Interviewer: The target is the preprotein translocase subunit SecB from Bacteroidota: MLEAQKAAFSFESFKVPKFSYDEGNHLGTELNVGFLPSGQYNSESGKFELTLKFVTHDVGNENKVVFELTSISIFKFSPAVPFNEIPPFFYKNAIAIIFPYIRSFISTLTLQADTKLLKLGLMNLSNLEKPLIANTTEV

The starting minibinder is: QKVKVIIKVKDEKRISDDEVEVTVKIENEDTGEEFEMEAIAYIDDDGELLLSDEVFEEIYRRFKAPEYIFEIKLQ

In silico complex, binder last:
């Protein structure tokens, strides 16, 4: 018996409707980064809207936000699947699919701002899968 | 303008408790273009693999489409 898992879904769009950048809050040499994923799923259309918030803080002062953004990514299942049948491989890979777009946005933004380049390297994002699932609701 | 991309994961080599080096075969089903790359994958609490973003970054660099259909096959 074949045990290959198939996960097929479309990645349709990415946008950053909101961001802020305050170089003045970057006083130290290191930043902490945080991610807050969430989702809204319409089981009639098969549309999954993934919101990923990204925040950086100066190390040692979690109240000084240097950079933050909210991204919205649209995925679609065709045909639509019930909410409880969203493939596990979607939740495991969606953020990795989105992350190059976030990296490009941030590096382009800081380059244009003529500030210290903020370039996100390779990161282990596996711990975001469970928060994404937990913060996904059916609409 | 959607590009259908088939991603096949093979050849796992454990690097650490939560990191595996994998060979990934990537196929553009619309053009027939294909390539392989080595990449990092992560192991979640269920022991399943999550691909790192470098795989998708390379797909975007090579295929440059506005939209993608992803089909991921694990072995």
């Amino acid at each position: 018996m074949l045990e290959a898992q198939k996960a097929a879904f479309s990645f349709e769009s990415f946008k950053v409707p909101k961001f802020s950048y305050d170089e003045g809050n970057h006083l130290g040499t290191e930043l902490n980064v945080g991610f807050l994923p969430s989702g809204q799923y319409n089981s009639e259309s098969g549309k999954f809207e993934l919101t990923l918030k990204f925040v950086t803080h100066d190390v040692g002062n979690e109240n000084k936000v240097v950079f933050e953004l909210t991204s919205i990514s649209i995925f679609k299942f065709s045909p639509a699947v019930p909410f409880n049948e969203i493939p596990p491989f979607f939740y495991k890979n969606a953020i990795a699919i989105i992350f190059p777009y976030i990296r490009s946005f941030i590096s382009t933004l800081t380059l244009q701002a003529d500030t210290k380049l903020l370039k996100l390297g390779l990161m282990n994002l596996s711990n975001l899968e469970k928060p994404l699932i937990a913060n996904t609701t059916e609409v | 303008q959607k590009v259908k991309v088939i991603i096949k994961v093979k050849d796992e080599k454990r690097i650490s408790d939560d990191e595996v080096e994998v060979t990934v075969k990537i196929e553009n089903e619309d053009t027939g273009e294909e390539f392989e790359m080595e990449a990092i994958a992560y192991i979640d609490d269920d022991g399943e693999l999550l691909l790192s973003d470098e795989v998708f970054e390379e797909i975007y660099r090579r295929f440059k489409a506005p939209e993608y259909i992803f089909e991921i096959k694990l072995q």

Designer: All structures and binding outcomes here are computed predictions, not laboratory measurements.

Interviewer: The first trial changes the binder's aspartate 44 to lysine, leucine 51 to valine and phenylalanine 70 to valine. Asp44 forms a salt bridge with SecB's Lys92, Leu51 grazes the target, and Phe70 rests against SecB's Phe9, Phe11 and Ile97. What happens?

Designer: Predicted affinity decreases sharply, and no reliable pose emerges. Lysine may repel the target's Lys92, and valine may underfill the hydrophobic patch, but the effects can't be separated. The starting design remains the baseline.

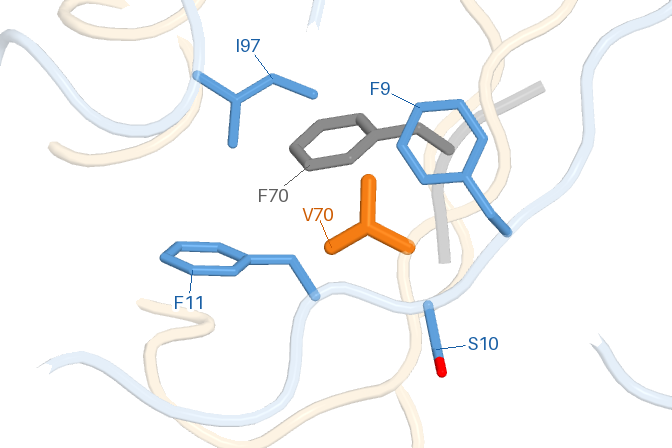
Phenylalanine 70 to valine, overlaid on the earlier pose, with the old side chain gray, the new orange, and SecB's Phe9, Phe11 and Ile97 blue. Throughout, dashed lines are the polar contacts of just the one model drawn; some don't hold up in repeat predictions, and the text doesn't count them.

Interviewer: Next are isoleucine 40 to glutamate, leucine 50 to alanine and aspartate 53 to glutamate. Ile40 brushes SecB's Leu122, Leu50 meets its Lys92 and Ser126, and Asp53 lies against its Ala96, Phe99 and Pro100 while pairing with Arg103.

Designer: The prediction is essentially level, so the baseline stays. Glu40 makes no lasting contact, Ala50 keeps both partners, and Glu53 still pairs with the target's Arg103. Position 50 apparently needs little bulk.

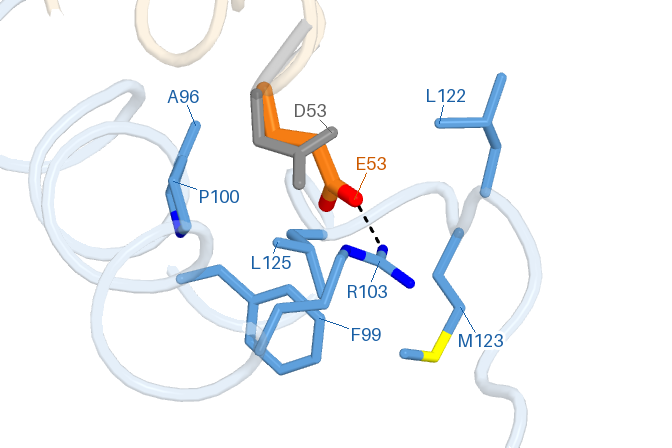
Aspartate 53 to glutamate, with SecB's Ala96, Phe99, Arg103 and Leu122.

Interviewer: What about tyrosine 42 to glutamate, aspartate 45 to glutamine and glutamate 48 to serine? Tyr42 touches SecB's Asn124, and the two acids pair with its Lys130 and Lys92, respectively.

Designer: That comes out behind in the prediction. Glu42 hydrogen-bonds to the target's Ser126, but both salt bridges go, along with the aromatic ring. One new hydrogen bond probably can't repay that.

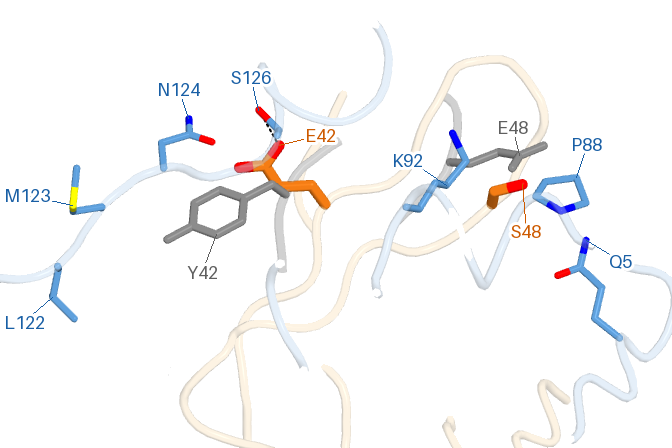
Tyrosine 42 to glutamate and glutamate 48 to serine, with SecB's Lys92, Asn124 and Ser126.

Interviewer: Take aspartate 53 to arginine, isoleucine 69 to threonine and leucine 74 to lysine. Asp53 pairs with SecB's Arg103, while Ile69 and Leu74 contact its Ser10 and Phe89.

Designer: Predicted affinity decreases steeply, with no trustworthy pose. Arg53 would set a positive charge against the target's Arg103, a plausible cause, though two hydrophobic side chains also disappear.

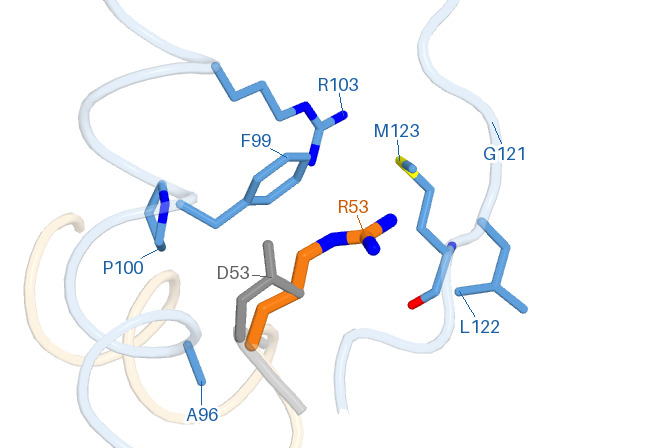
Aspartate 53 to arginine, with SecB's Phe99, Pro100 and Arg103.

Interviewer: Now leucine 50 to glutamine, glutamate 67 to arginine, phenylalanine 70 to leucine and glutamate 71 to methionine. In that order, the old residues touch SecB's Lys92 and Ser126, its Glu12, its Phe9, Phe11 and Ile97, and its Ala8.

Designer: The variant comes out far behind in the prediction. Gln50 and Arg67 gain hydrogen bonds to the target's backbone, and Met71 meets its Gln5. Leu70, however, keeps only Phe9 of its three partners, and the lost aromatic packing may outweigh the gains.

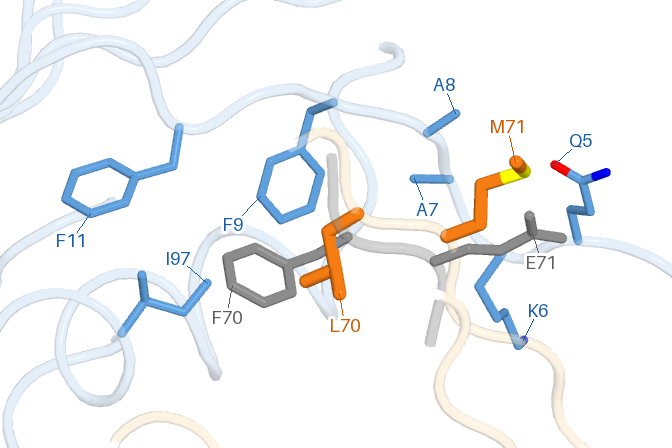
Phenylalanine 70 to leucine and glutamate 71 to methionine, with SecB's Gln5, Phe9, Phe11 and Ile97.

Interviewer: And tyrosine 42 to tryptophan, glutamate 57 to alanine and tyrosine 60 to phenylalanine? Tyr42 meets SecB's Asn124. On the binder's helix, Glu57 pairs with SecB's Arg103, and Tyr60 lies against its Pro100 and Tyr101, hydrogen-bonding to the Ile97 backbone.

Designer: There is a large decrease in predicted affinity. Trp42 spreads across the target's Leu122, Met123 and Asn124, and Phe60 still packs, but the hydrogen bond and salt bridge vanish. Those polar links may help position the helix.

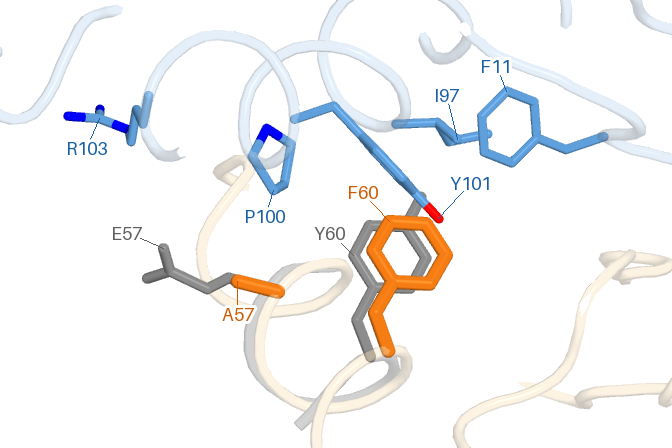
Tyrosine 60 to phenylalanine and glutamate 57 to alanine, with SecB's Ile97, Pro100, Tyr101 and Arg103.

Interviewer: This trial has glutamate 48 to methionine, tyrosine 68 to glutamine, isoleucine 69 to threonine and glutamate 71 to leucine. Glu48 pairs with SecB's Lys92. The others, on the binder's fourth strand, meet SecB's Phe11 backbone, Ser10 and Ala8, respectively.

Designer: It lands well behind in the prediction. Met48 loses the salt bridge, Gln68 loses contact, and the pose shifts: the binder's Phe70 now pairs with the target's Phe11 backbone instead of Phe9. The strand slips by two residues, suggesting that side chains help set its register.

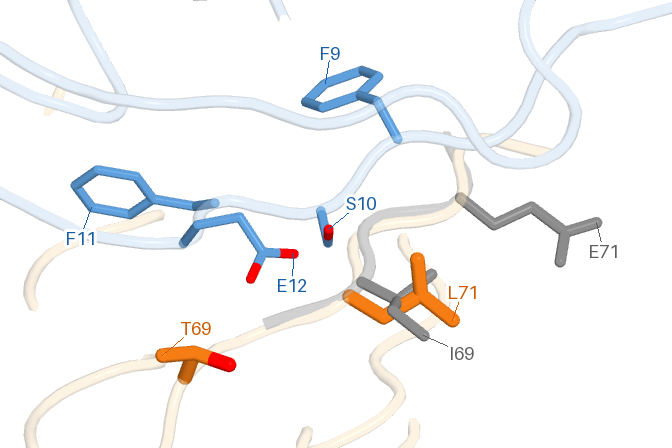
Glutamate 71 to leucine and isoleucine 69 to threonine, with the old binder overlaid on the new pose beside SecB's Phe9 through Glu12.

Interviewer: Consider aspartate 53 to phenylalanine, glutamate 57 to aspartate, tyrosine 60 to phenylalanine and isoleucine 72 to valine. Both acids pair with SecB's Arg103, Tyr60 bonds to its Ile97 backbone, and Ile72 touches its Ala7 and Asn93.

Designer: Predicted affinity decreases greatly, and the placement is uncertain. Removing one acid, shortening the other and deleting the hydroxyl could undermine the helix's polar contacts all at once.

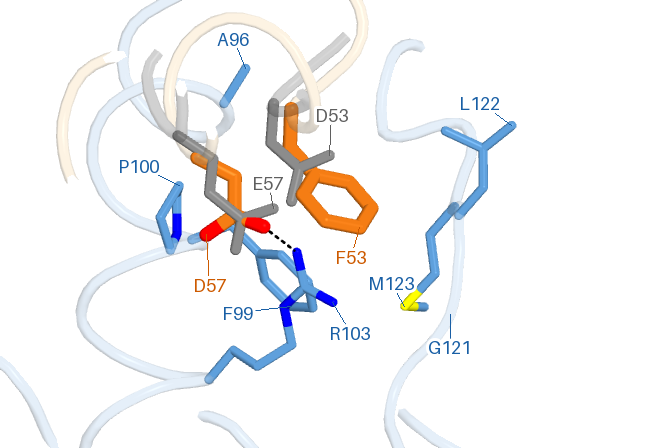
Aspartate 53 to phenylalanine and glutamate 57 to aspartate, with SecB's Phe99, Pro100 and Arg103.

Interviewer: How about glutamate 54 to arginine, tyrosine 60 to tryptophan and glutamate 71 to phenylalanine? Glu54 skims SecB's Leu122, Tyr60 sits by its Ile97, Pro100 and Tyr101, and Glu71 touches its Ala8.

Designer: Far behind in the prediction, without a dependable pose. Tryptophan may fit poorly where tyrosine's hydroxyl reaches the target's backbone, but either other substitution could contribute.

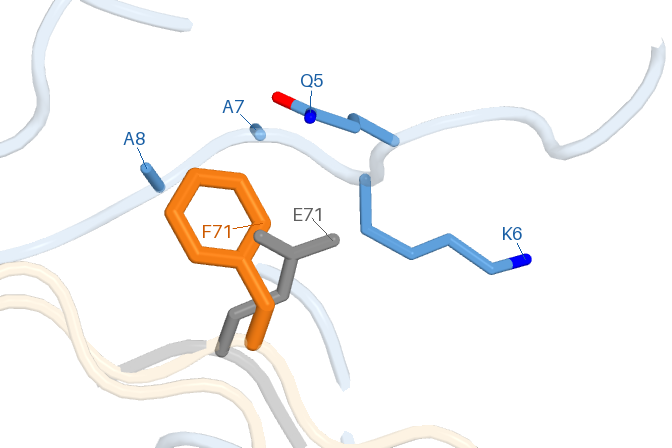
Glutamate 71 to phenylalanine, with SecB's Gln5 through Ala8.

Interviewer: Then come aspartate 53 to valine, tyrosine 60 to valine and leucine 74 to serine, at positions touching SecB's Arg103, Tyr101 and Phe89, respectively.

Designer: Predicted affinity decreases heavily, and again no pose is convincing. The valines can't supply the salt bridge or hydrogen bond, and their branched side chains suit helices poorly, which may add to the cost.

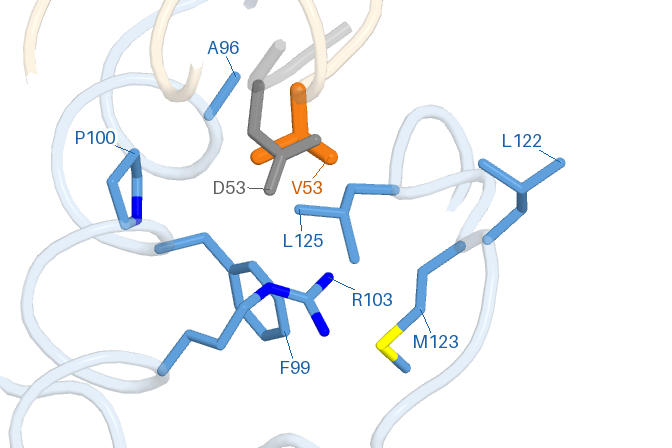
Aspartate 53 to valine, with SecB's Ala96, Phe99, Pro100 and Arg103.

Interviewer: What of leucine 51 to serine, serine 52 to isoleucine and lysine 73 to valine? All three touch SecB only lightly, near its Asn93, Ala96 and Gln5, respectively.

Designer: They come out a long way behind in the prediction. Ile52 gains a backbone hydrogen bond to the target's Asn93, Ser51 stays peripheral and Val73 loses contact. The contacts don't explain so large a drop; Leu51 might support the binder's own fold.

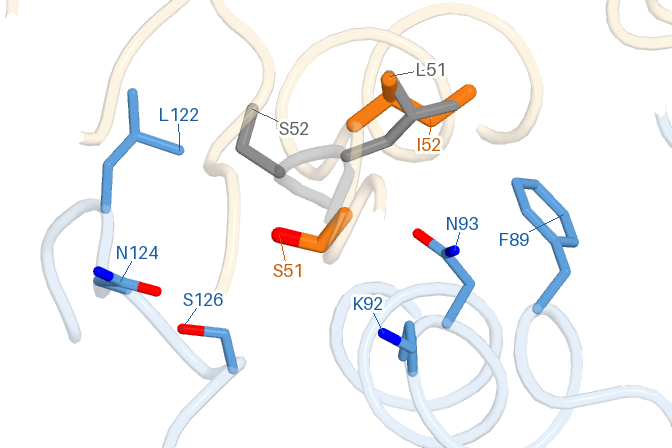
Leucine 51 to serine and serine 52 to isoleucine, with SecB's Lys92, Asn93 and Leu122.

Interviewer: Next, tyrosine 42 to tryptophan, leucine 50 to alanine and phenylalanine 56 to tryptophan. Tyr42 meets SecB's Asn124, Leu50 its Lys92 and Ser126, and Phe56 its Ala96 and Ile97.

Designer: Predicted affinity increases, and this becomes the baseline. Trp42 and Ala50 keep the old partners, while Trp56 adds the target's Phe89 and Asn93. The larger ring plausibly fills that helical surface better, although no trial tests it alone.

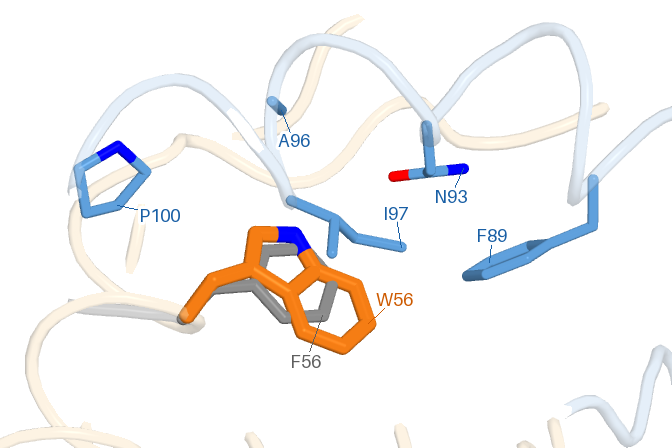
Phenylalanine 56 to tryptophan, with SecB's Phe89, Asn93, Ala96 and Ile97.

Interviewer: On that baseline, take aspartate 44 to glycine, leucine 51 to glutamine, glutamate 67 to glutamine and glutamate 71 to phenylalanine. These now contact SecB's Lys92, Asn93, Glu12 and Gln5, in that order.

Designer: The decrease in predicted affinity is large. Gln51 keeps its backbone hydrogen bond, Gln67 gains one, and Phe71 meets the target's Ala8. But Gly44 gives up a salt bridge, and the binder's Glu48 and Leu49 lose contacts, so that loop may be unsettled.

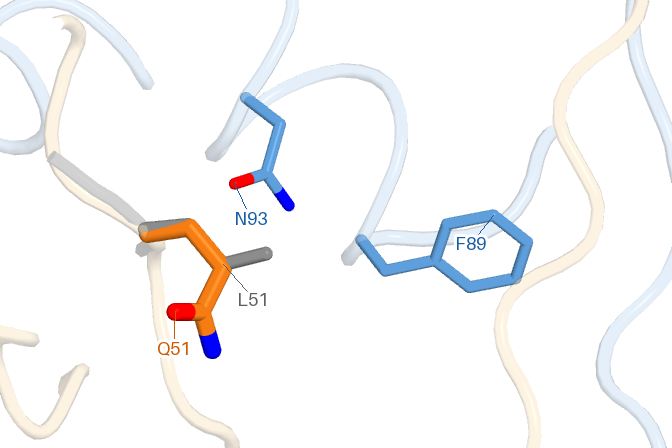
Leucine 51 to glutamine, with SecB's Phe89 and Asn93.

Interviewer: And aspartate 53 to glutamate, glutamate 57 to alanine and isoleucine 69 to histidine? Both acids pair with SecB's Arg103, and Ile69 grazes its Phe9 and Ser10.

Designer: That trial falls far behind in the prediction. Glu53 preserves its contacts, Ala57 loses the salt bridge, and His69 has no stable partner. Suspicion falls on the latter two, though the contacts don't settle it.

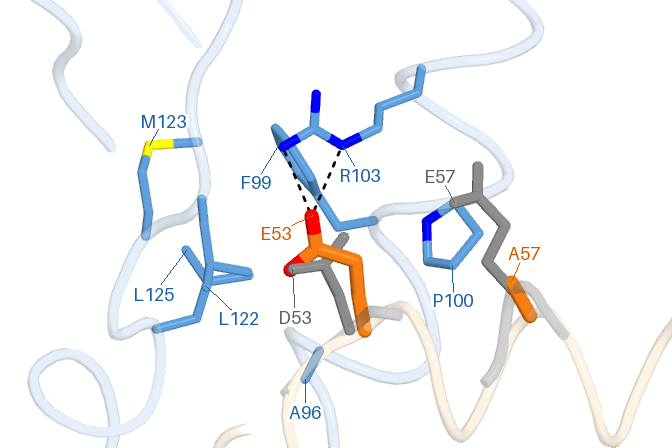
Aspartate 53 to glutamate and glutamate 57 to alanine, with SecB's Phe99, Pro100 and Arg103.

Interviewer: Now glutamate 48 to phenylalanine, alanine 50 to glycine, aspartate 53 to glutamate and lysine 73 to valine. Glu48 pairs with SecB's Lys6, Ala50 touches its Lys92 and Ser126, Asp53 its Ala96, Phe99, Pro100 and Arg103, and Lys73 its Glu3.

Designer: Predicted affinity decreases. Phe48 packs but forms no salt bridge, Gly50 and Val73 hardly reach the target, and Glu53 keeps only SecB's Phe99 and Arg103. Several small losses probably add up.

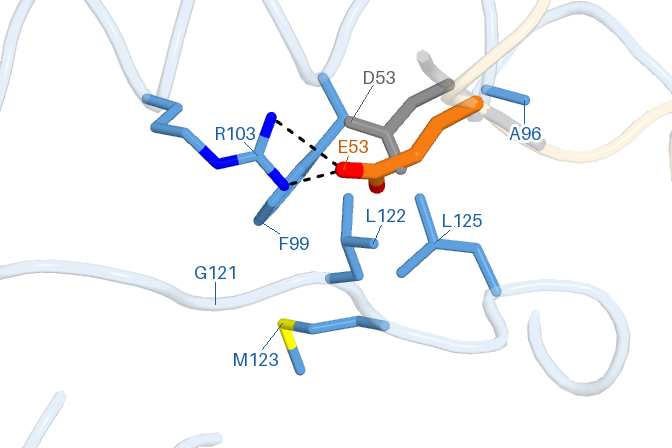
Aspartate 53 to glutamate, with SecB's Ala96, Phe99 and Arg103.

Interviewer: What about lysine 8 to arginine, glutamate 57 to valine, tyrosine 60 to isoleucine and leucine 74 to phenylalanine? Lys8 and Glu57 pair with SecB's Glu3 and Arg103, Tyr60 bonds to its Ile97 backbone, and Leu74 meets its Ala4 and Lys6.

Designer: The prediction puts it far behind, with no credible pose. Every trial replacing Tyr60 fares this badly, which suggests its ring and hydroxyl both matter, though it never changes alone.

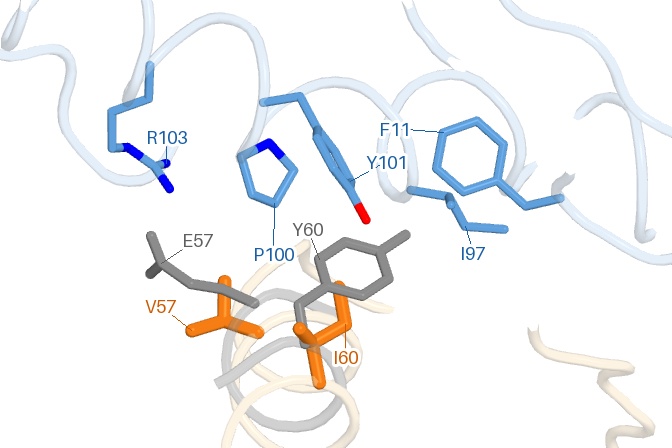
Tyrosine 60 to isoleucine and glutamate 57 to valine, with SecB's Ile97, Pro100, Tyr101 and Arg103.

Interviewer: Then there are lysine 2 to arginine, lysine 8 to threonine, aspartate 53 to glutamate and leucine 74 to valine. The first three pair with SecB's Glu12, Glu3 and Arg103, and Leu74 meets its Ala4 and Lys6.

Designer: This comes out ahead in the prediction and becomes the baseline. Glu53 and Val74 keep the old contacts, while Arg2, Thr8 and Glu57 all lose salt bridges, so the contacts don't explain the gain. Valine's preference for strands might help. Glu53 also appears in level and losing trials, so it can't simply take the credit.

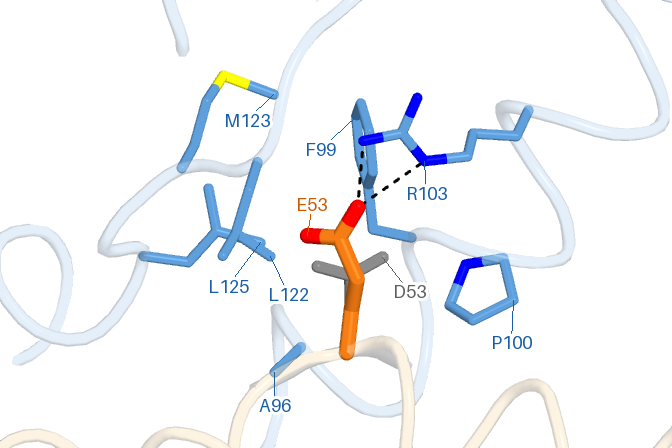
Aspartate 53 to glutamate, with SecB's Ala96, Phe99, Pro100 and Arg103.

Interviewer: Which design is best overall?

Designer: That one, with a confidently modelled interface and predicted affinity far above the start: QRVKVIITVKDEKRISDDEVEVTVKIENEDTGEEFEMEAIAWIDDDGELALSEEVWEEIYRRFKAPEYIFEIKVQ

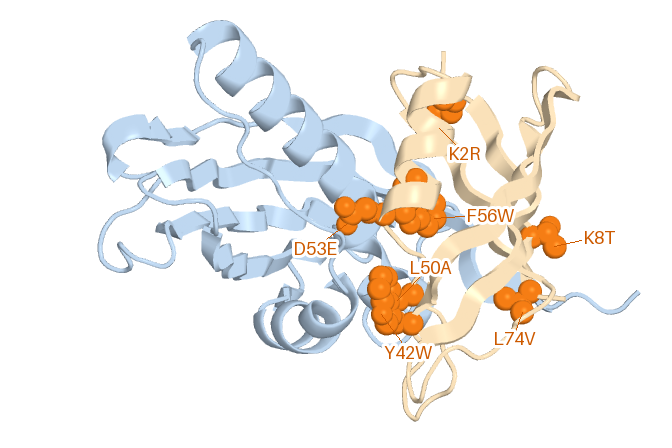
The final complex, with SecB pale blue, the binder pale orange, and side chains differing from the start as orange spheres.

Interviewer: So what does SecB want from a binder?

Designer: With the caution that substitutions always come in groups, the predictions favor a strand and a helix working together. Binder residues 68 to 74 pair backbone to backbone with the target's first strand, with Phe70 against SecB's Phe9 and Phe11. The binder's helix needs an acid at 53 for SecB's Arg103, a large aromatic at 56 for its Phe89, Ala96 and Ile97, and tyrosine at 60 to pack and hydrogen-bond. Around these, the predictions favor an aromatic at 42, acids at 44 and 48 near the target's lysines, and allow alanine at 50.

They disfavor shrinking Phe70, replacing Tyr60, or putting a positive or hydrophobic residue at 53. Trials altering the binder's Leu51, Glu57, Ile69 or Glu71 all come out far behind in the prediction too, so even residues with modest contacts deserve care.